The target is 3-dehydroquinate dehydratase from Alphaproteobacteria.

Target sequence: MHKIWVINGPNLNLLGQRNLDHYEGQTFDELTQLLHTKAKEMDLIVECRQSNHEGDLVDWIQAAKSQVEGIIINAGGLTHTSVSIHDALEILECPKIEVHISNIYAREEFRRKSLVSPVVNGMIAGFGQKGYILALEHIKTLIKANN

Starting minibinder: GDEEEEEEELDELIYDVVDEIAALLYKLGYKFGIIITRDEDGKLVVSFEIEGMPDLKPDGIVVDVDLDENELTDKNLSKLKKLLEFLEELEENN

All structures and binding effects here are computational predictions, not experimental measurements.

The first variant gives the binder isoleucine in place of Asp19, arginine in place of Tyr26 and valine in place of Ile34. Predicted affinity is about the same, so the starting sequence stays as the working design. Val34, on the first strand, still touches target Tyr105 and hydrogen bonds backbone to backbone with target Ala125. On the first helix, Ile19 adds contact with target Lys113. Arg26 bonds to the backbone of target Ala106, but repulsion from nearby target Arg112 may offset that.

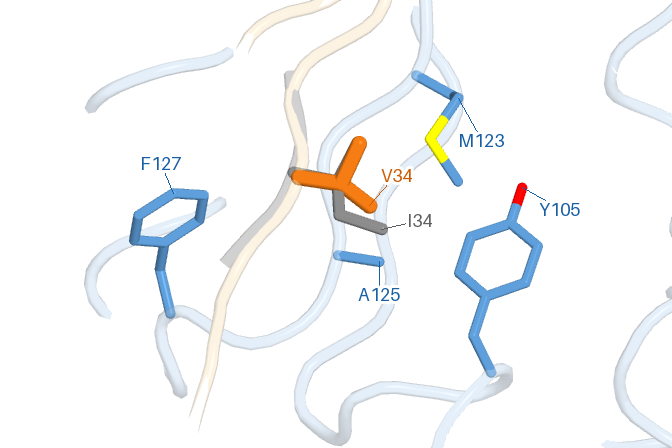
Valine in place of Ile34 near target Tyr105, Met123, Ala125 and Phe127, with the old side chain gray, the new one orange and target residues blue. Only one of the repeated predictions is pictured each time, with dashes for its possible hydrogen bonds; the text follows the consensus of the predictions, so the two can differ.

With isoleucine in place of Asp2, alanine in place of Tyr15 and serine in place of Glu49, predicted affinity is lower. No reliable pose emerges. Tyr15 lay against target Ser117, and Glu49, on the second strand, against target Phe127, so shortening both may remove useful packing.

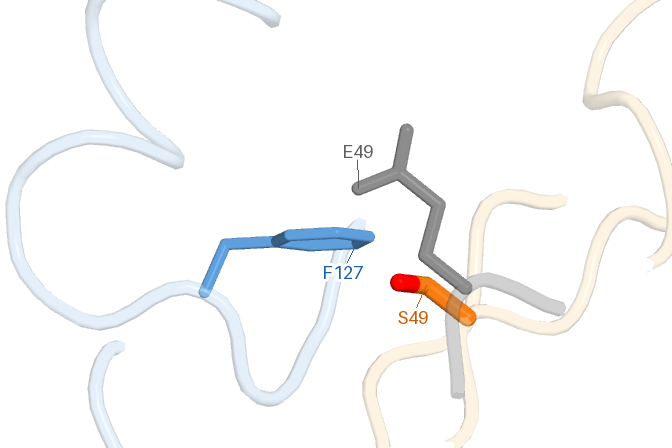
Serine in place of Glu49 beside target Phe127.

Tryptophan in place of Val18, asparagine in place of Phe32 and lysine in place of Arg38 also lower predicted affinity. The binding geometry is uncertain. Tryptophan could crowd target Tyr105, which Val18 touched, while asparagine offers target Asn103 less nonpolar surface than Phe32 did.

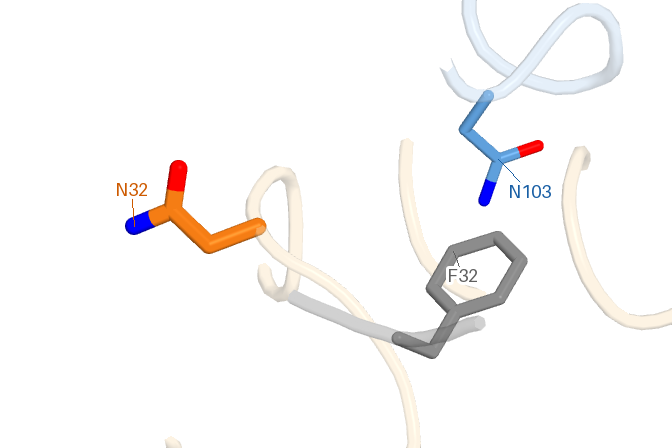
Asparagine in place of Phe32 near target Asn103, with the variant laid onto the earlier design's pose.

Next come arginine in place of Tyr15, alanine in place of Asp19 and glycine in place of Ala22. Predicted affinity is higher, and this becomes the working design. Arg15 keeps the contact with target Ser117 and adds a hydrogen bond to its backbone. Ala19 meets target Tyr105 without pressing a charge against the ring, while Gly22 only grazes it. The new bond or the removed charge could each help.

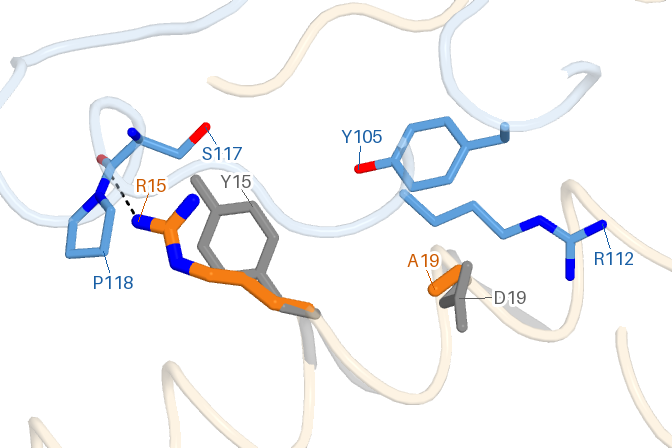
Arginine in place of Tyr15 and alanine in place of Asp19, with target Tyr105, Arg112, Ser117 and Pro118.

Serine in place of Gly1, proline in place of Ala19 and glutamate in place of Tyr26 give much lower predicted affinity. The complex cannot be modelled reliably. Proline lacks the backbone NH a helix needs, so it may distort the stretch facing target Tyr105.

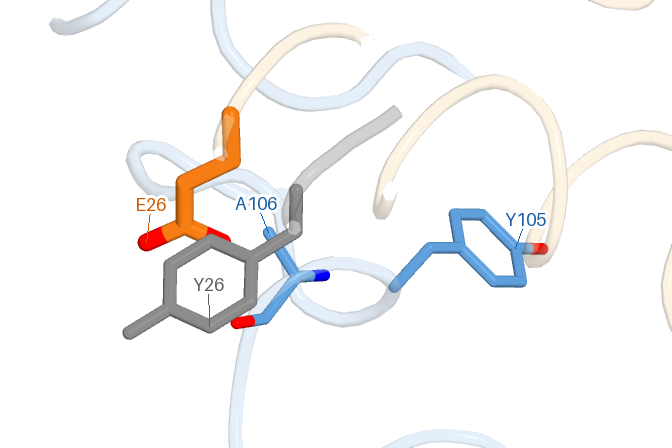
Glutamate in place of Tyr26 near target Tyr105 and Ala106.

Predicted affinity is much higher with aspartate in place of Tyr26, valine in place of Phe32 and serine in place of Asp59, and all three are carried forward. Asp26 still touches target Ala106, and loop residue 59 has no steady contact. Val32 rests on target Asn103 but loses its backbone hydrogen bond to it, while binder Gly22 gains one. Binder Glu12 also forms a salt bridge with target Lys113. Removing two bulky rings may let the helix settle more favorably, though no mutation is isolated.

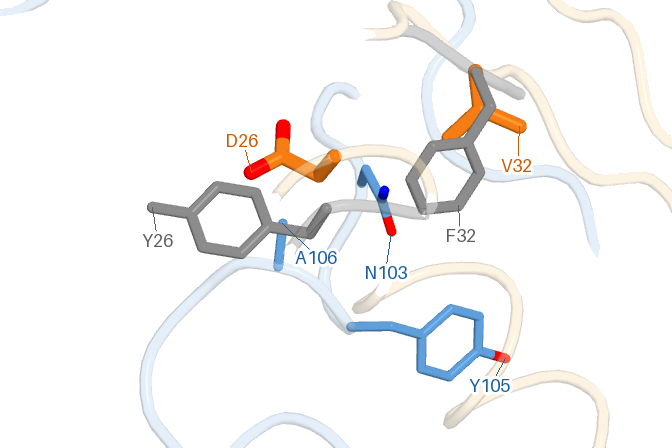
Valine in place of Phe32 and aspartate in place of Tyr26, with target Asn103, Tyr105 and Ala106.

A variant with glutamate in place of Ala19, proline in place of Glu20 and glycine in place of Ala23 has far lower predicted affinity. Position 19 moves from target Tyr105 to Arg112, and Gly23 retains little of alanine's contact with that tyrosine. Binder Glu12 and Asp16 lose their salt bridges to target Lys113. New contacts from binder Glu7, Leu10 and Ile14 suggest a displaced helix, plausibly destabilized by proline and glycine.

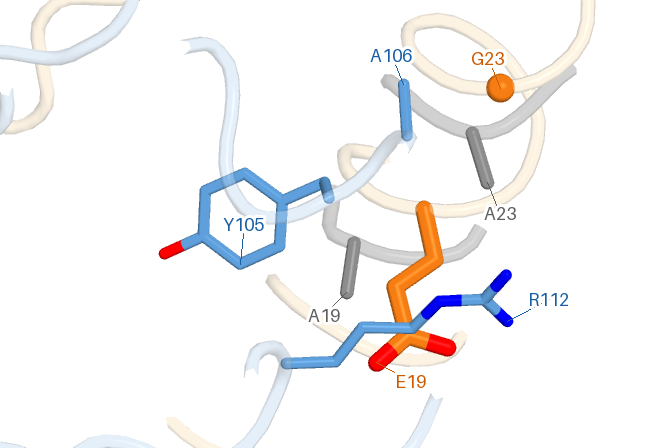
Glutamate in place of Ala19 and glycine in place of Ala23, with target Tyr105, Ala106 and Arg112.

Glutamate in place of Asp16, leucine in place of Asp26 and glutamate in place of Ile35 make predicted affinity much lower. There is no trustworthy pose to inspect. Ile35 sat against target Ile124 and Phe127, a greasy patch where a charge is probably costly, and Asp16's salt bridge may suffer too.

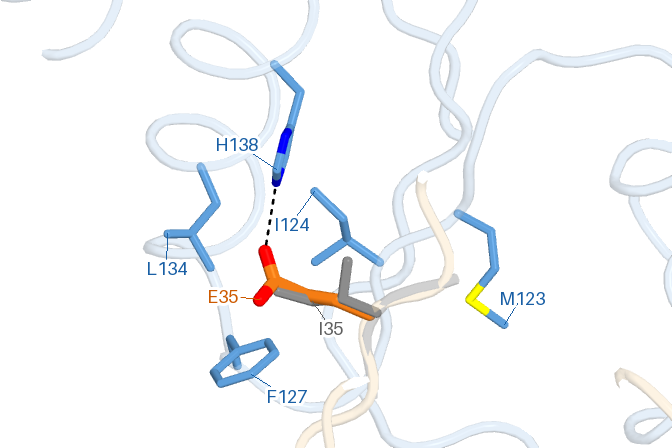
Glutamate in place of Ile35 near target Ile124, Phe127, Leu134 and His138.

For valine in place of Ala23, alanine in place of Asp26 and glutamate in place of Ser59, predicted affinity is lower. Val23 adds target Arg112 to its Tyr105 contact, Ala26 still touches target Ala106, and Glu59 makes no steady contact. The contacts don't explain the drop, although valine is a poorer helix former than alanine.

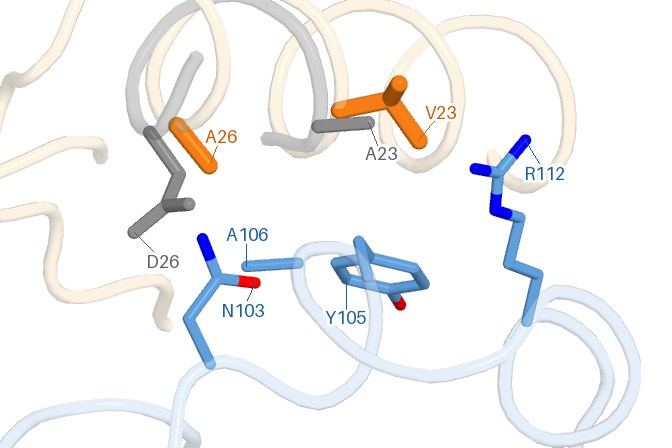
Valine in place of Ala23 and alanine in place of Asp26, with target Asn103, Tyr105, Ala106 and Arg112.

Methionine in place of Ile35, leucine in place of Ile36 and lysine in place of Glu49 leave predicted affinity essentially unchanged, and are not kept. Met35 covers target Ile124 and Phe127, and Leu36 preserves both packing and backbone pairing with target Met123. Lys49 still lies on target Phe127, suggesting that side-chain length matters more than charge there.

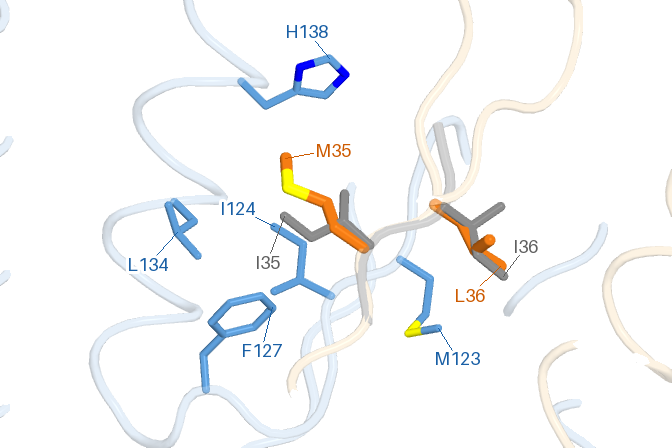
Methionine in place of Ile35 and leucine in place of Ile36, with target Met123, Ile124 and Phe127.

Putting threonine in place of Arg15, glycine in place of Val18 and histidine in place of Arg38 yields far lower predicted affinity. The binder's placement becomes uncertain. Threonine may be too short to replace Arg15, which touches target Pro118 in the working design. Val18 and Arg38 had only marginal contacts, but glycine could weaken the helix.

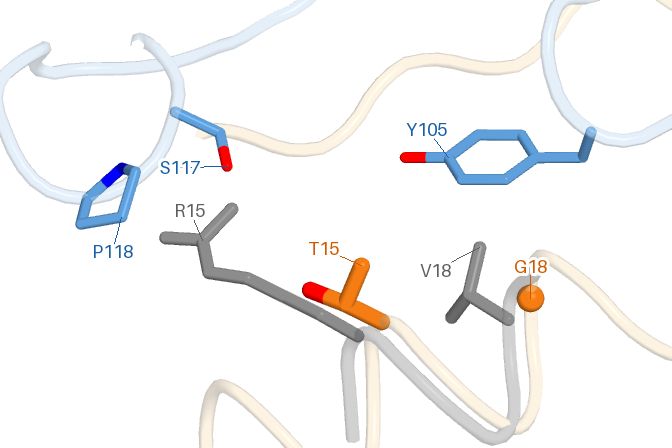
Threonine in place of Arg15 and glycine in place of Val18, with target Tyr105, Ser117 and Pro118.

Predicted affinity is also much lower with glutamine in place of Arg15, aspartate in place of Glu20 and glutamate in place of Ile35. Gln15 only brushes target Ser114, Ser117 and Pro118. Asp20 gains a salt bridge to target Arg112, and Glu35 a hydrogen bond to target His138, but Glu35 still lies on target Ile124 and Phe127. The new bonds apparently cannot repay looser packing and a charge on nonpolar surface.

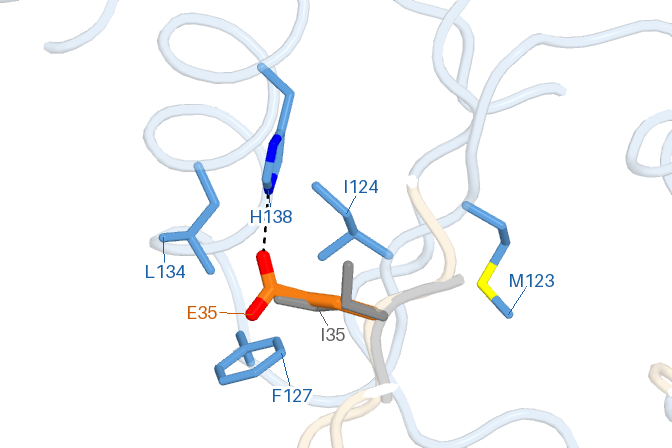
Glutamate in place of Ile35, with target Ile124, Phe127 and His138.

Tyrosine in place of Ala19, threonine in place of Val32 and histidine in place of Ile36 result in far lower predicted affinity. No dependable pose is found. Tyrosine may be too bulky beside target Tyr105, and the other two bring polar groups to where nonpolar side chains met target Asn103 and Met123.

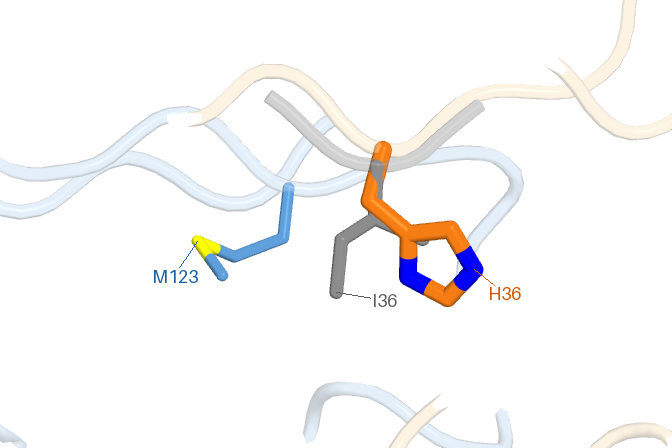
Histidine in place of Ile36 beside target Met123.

With alanine in place of Gly22, valine in place of Thr37 and aspartate in place of Lys57, predicted affinity holds about level, so the working design stands. Ala22 keeps the bond to target Asn103 and touches target Tyr105. Val37 packs against target His138, binder Arg38 gains backbone pairing with target Asn121, and Asp57 stays out of contact. The extra contacts bring no evident benefit.

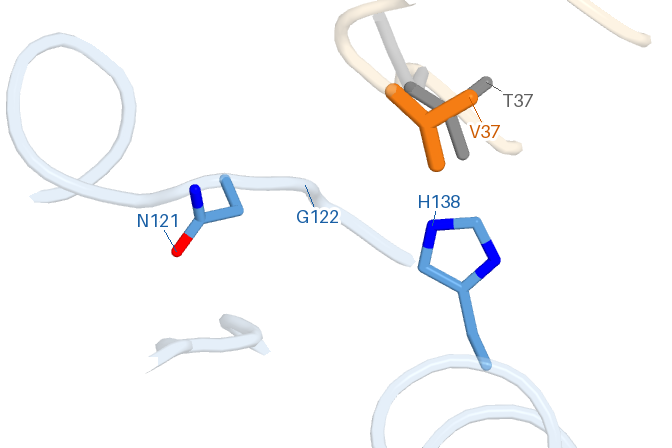
Valine in place of Thr37 near target Asn121, Gly122 and His138.

Arginine in place of Gly33, glutamate in place of Arg38 and glutamine in place of Glu49 send predicted affinity much lower. The pose is unreliable. Gly33 skimmed target Ala125, Gly126 and Phe127, where arginine may not fit without pushing the paired strands apart.

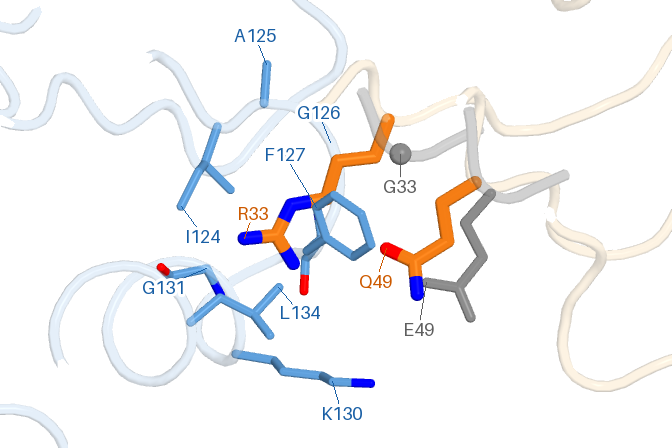
Glutamine in place of Glu49 and arginine in place of Gly33 near target Ala125, Gly126 and Phe127, with the variant laid onto the earlier design's pose.

Predicted affinity is lower for glutamate in place of Asp16, methionine in place of Ala23 and methionine in place of Ile35. Glu16 loses the salt bridge to target Lys113 despite keeping its charge, and Met23 meets target Arg112 instead of Tyr105. Met35 keeps its packing and appeared in an earlier neutral variant, so the helix mutations are the likelier cause.

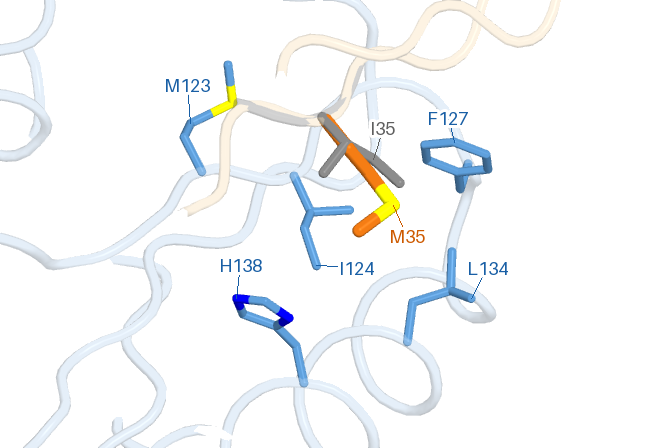
Methionine in place of Ile35, with target Ile124 and Phe127.

Serine in place of Gly1, isoleucine in place of Leu25 and alanine in place of Val63 give higher predicted affinity, and this variant becomes the working design. These sit at the N-terminus, on the first helix and on the second. None touches the target steadily before or after, so contacts don't explain the gain.

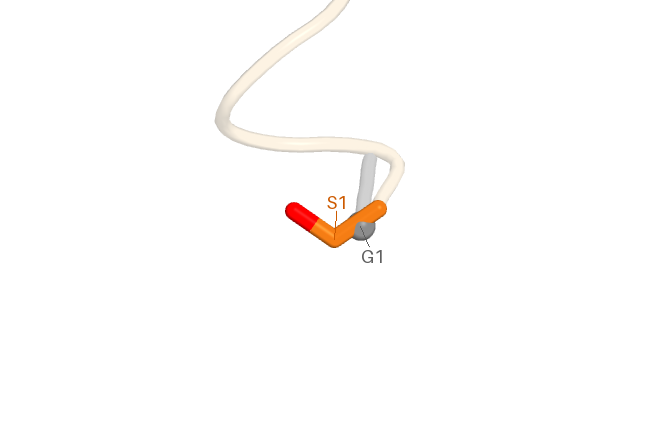
Serine in place of Gly1, with no target residue close enough to be drawn.

That variant is the best overall, with a confidently modelled interface and much higher predicted affinity than the start.

Final sequence: SDEEEEEEELDELIRDVVAEIGALIDKLGYKVGIIITRDEDGKLVVSFEIEGMPDLKPSGIVADVDLDENELTDKNLSKLKKLLEFLEELEENN

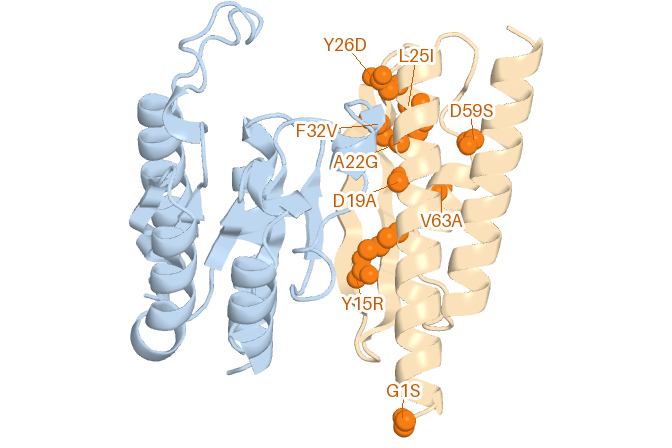
The final complex, with the target pale blue, the binder pale orange and side chains that differ from the start as orange spheres.

The predictions favor a binder strand whose positions 34 and 36 pair with the backbone of target Ala125 and Met123. They favor nonpolar side chains at binder 34 to 36, with 35 covering target Ile124 and Phe127, plus glycine at 33 and a long side chain at 49. On the binder's helix, they favor arginine at 15 by target Ser117, and aspartate at 16 for target Lys113. Small residues suit binder 19, 22 and 23 around target Tyr105 and Asn103, with aspartate at 26 by target Ala106 and valine at 32.

Since the mutations came in groups, these preferences are inferences. With that caveat, the predictions argue against proline in the helix, a charge at 35, histidine at 36, and large side chains at 23 or 33.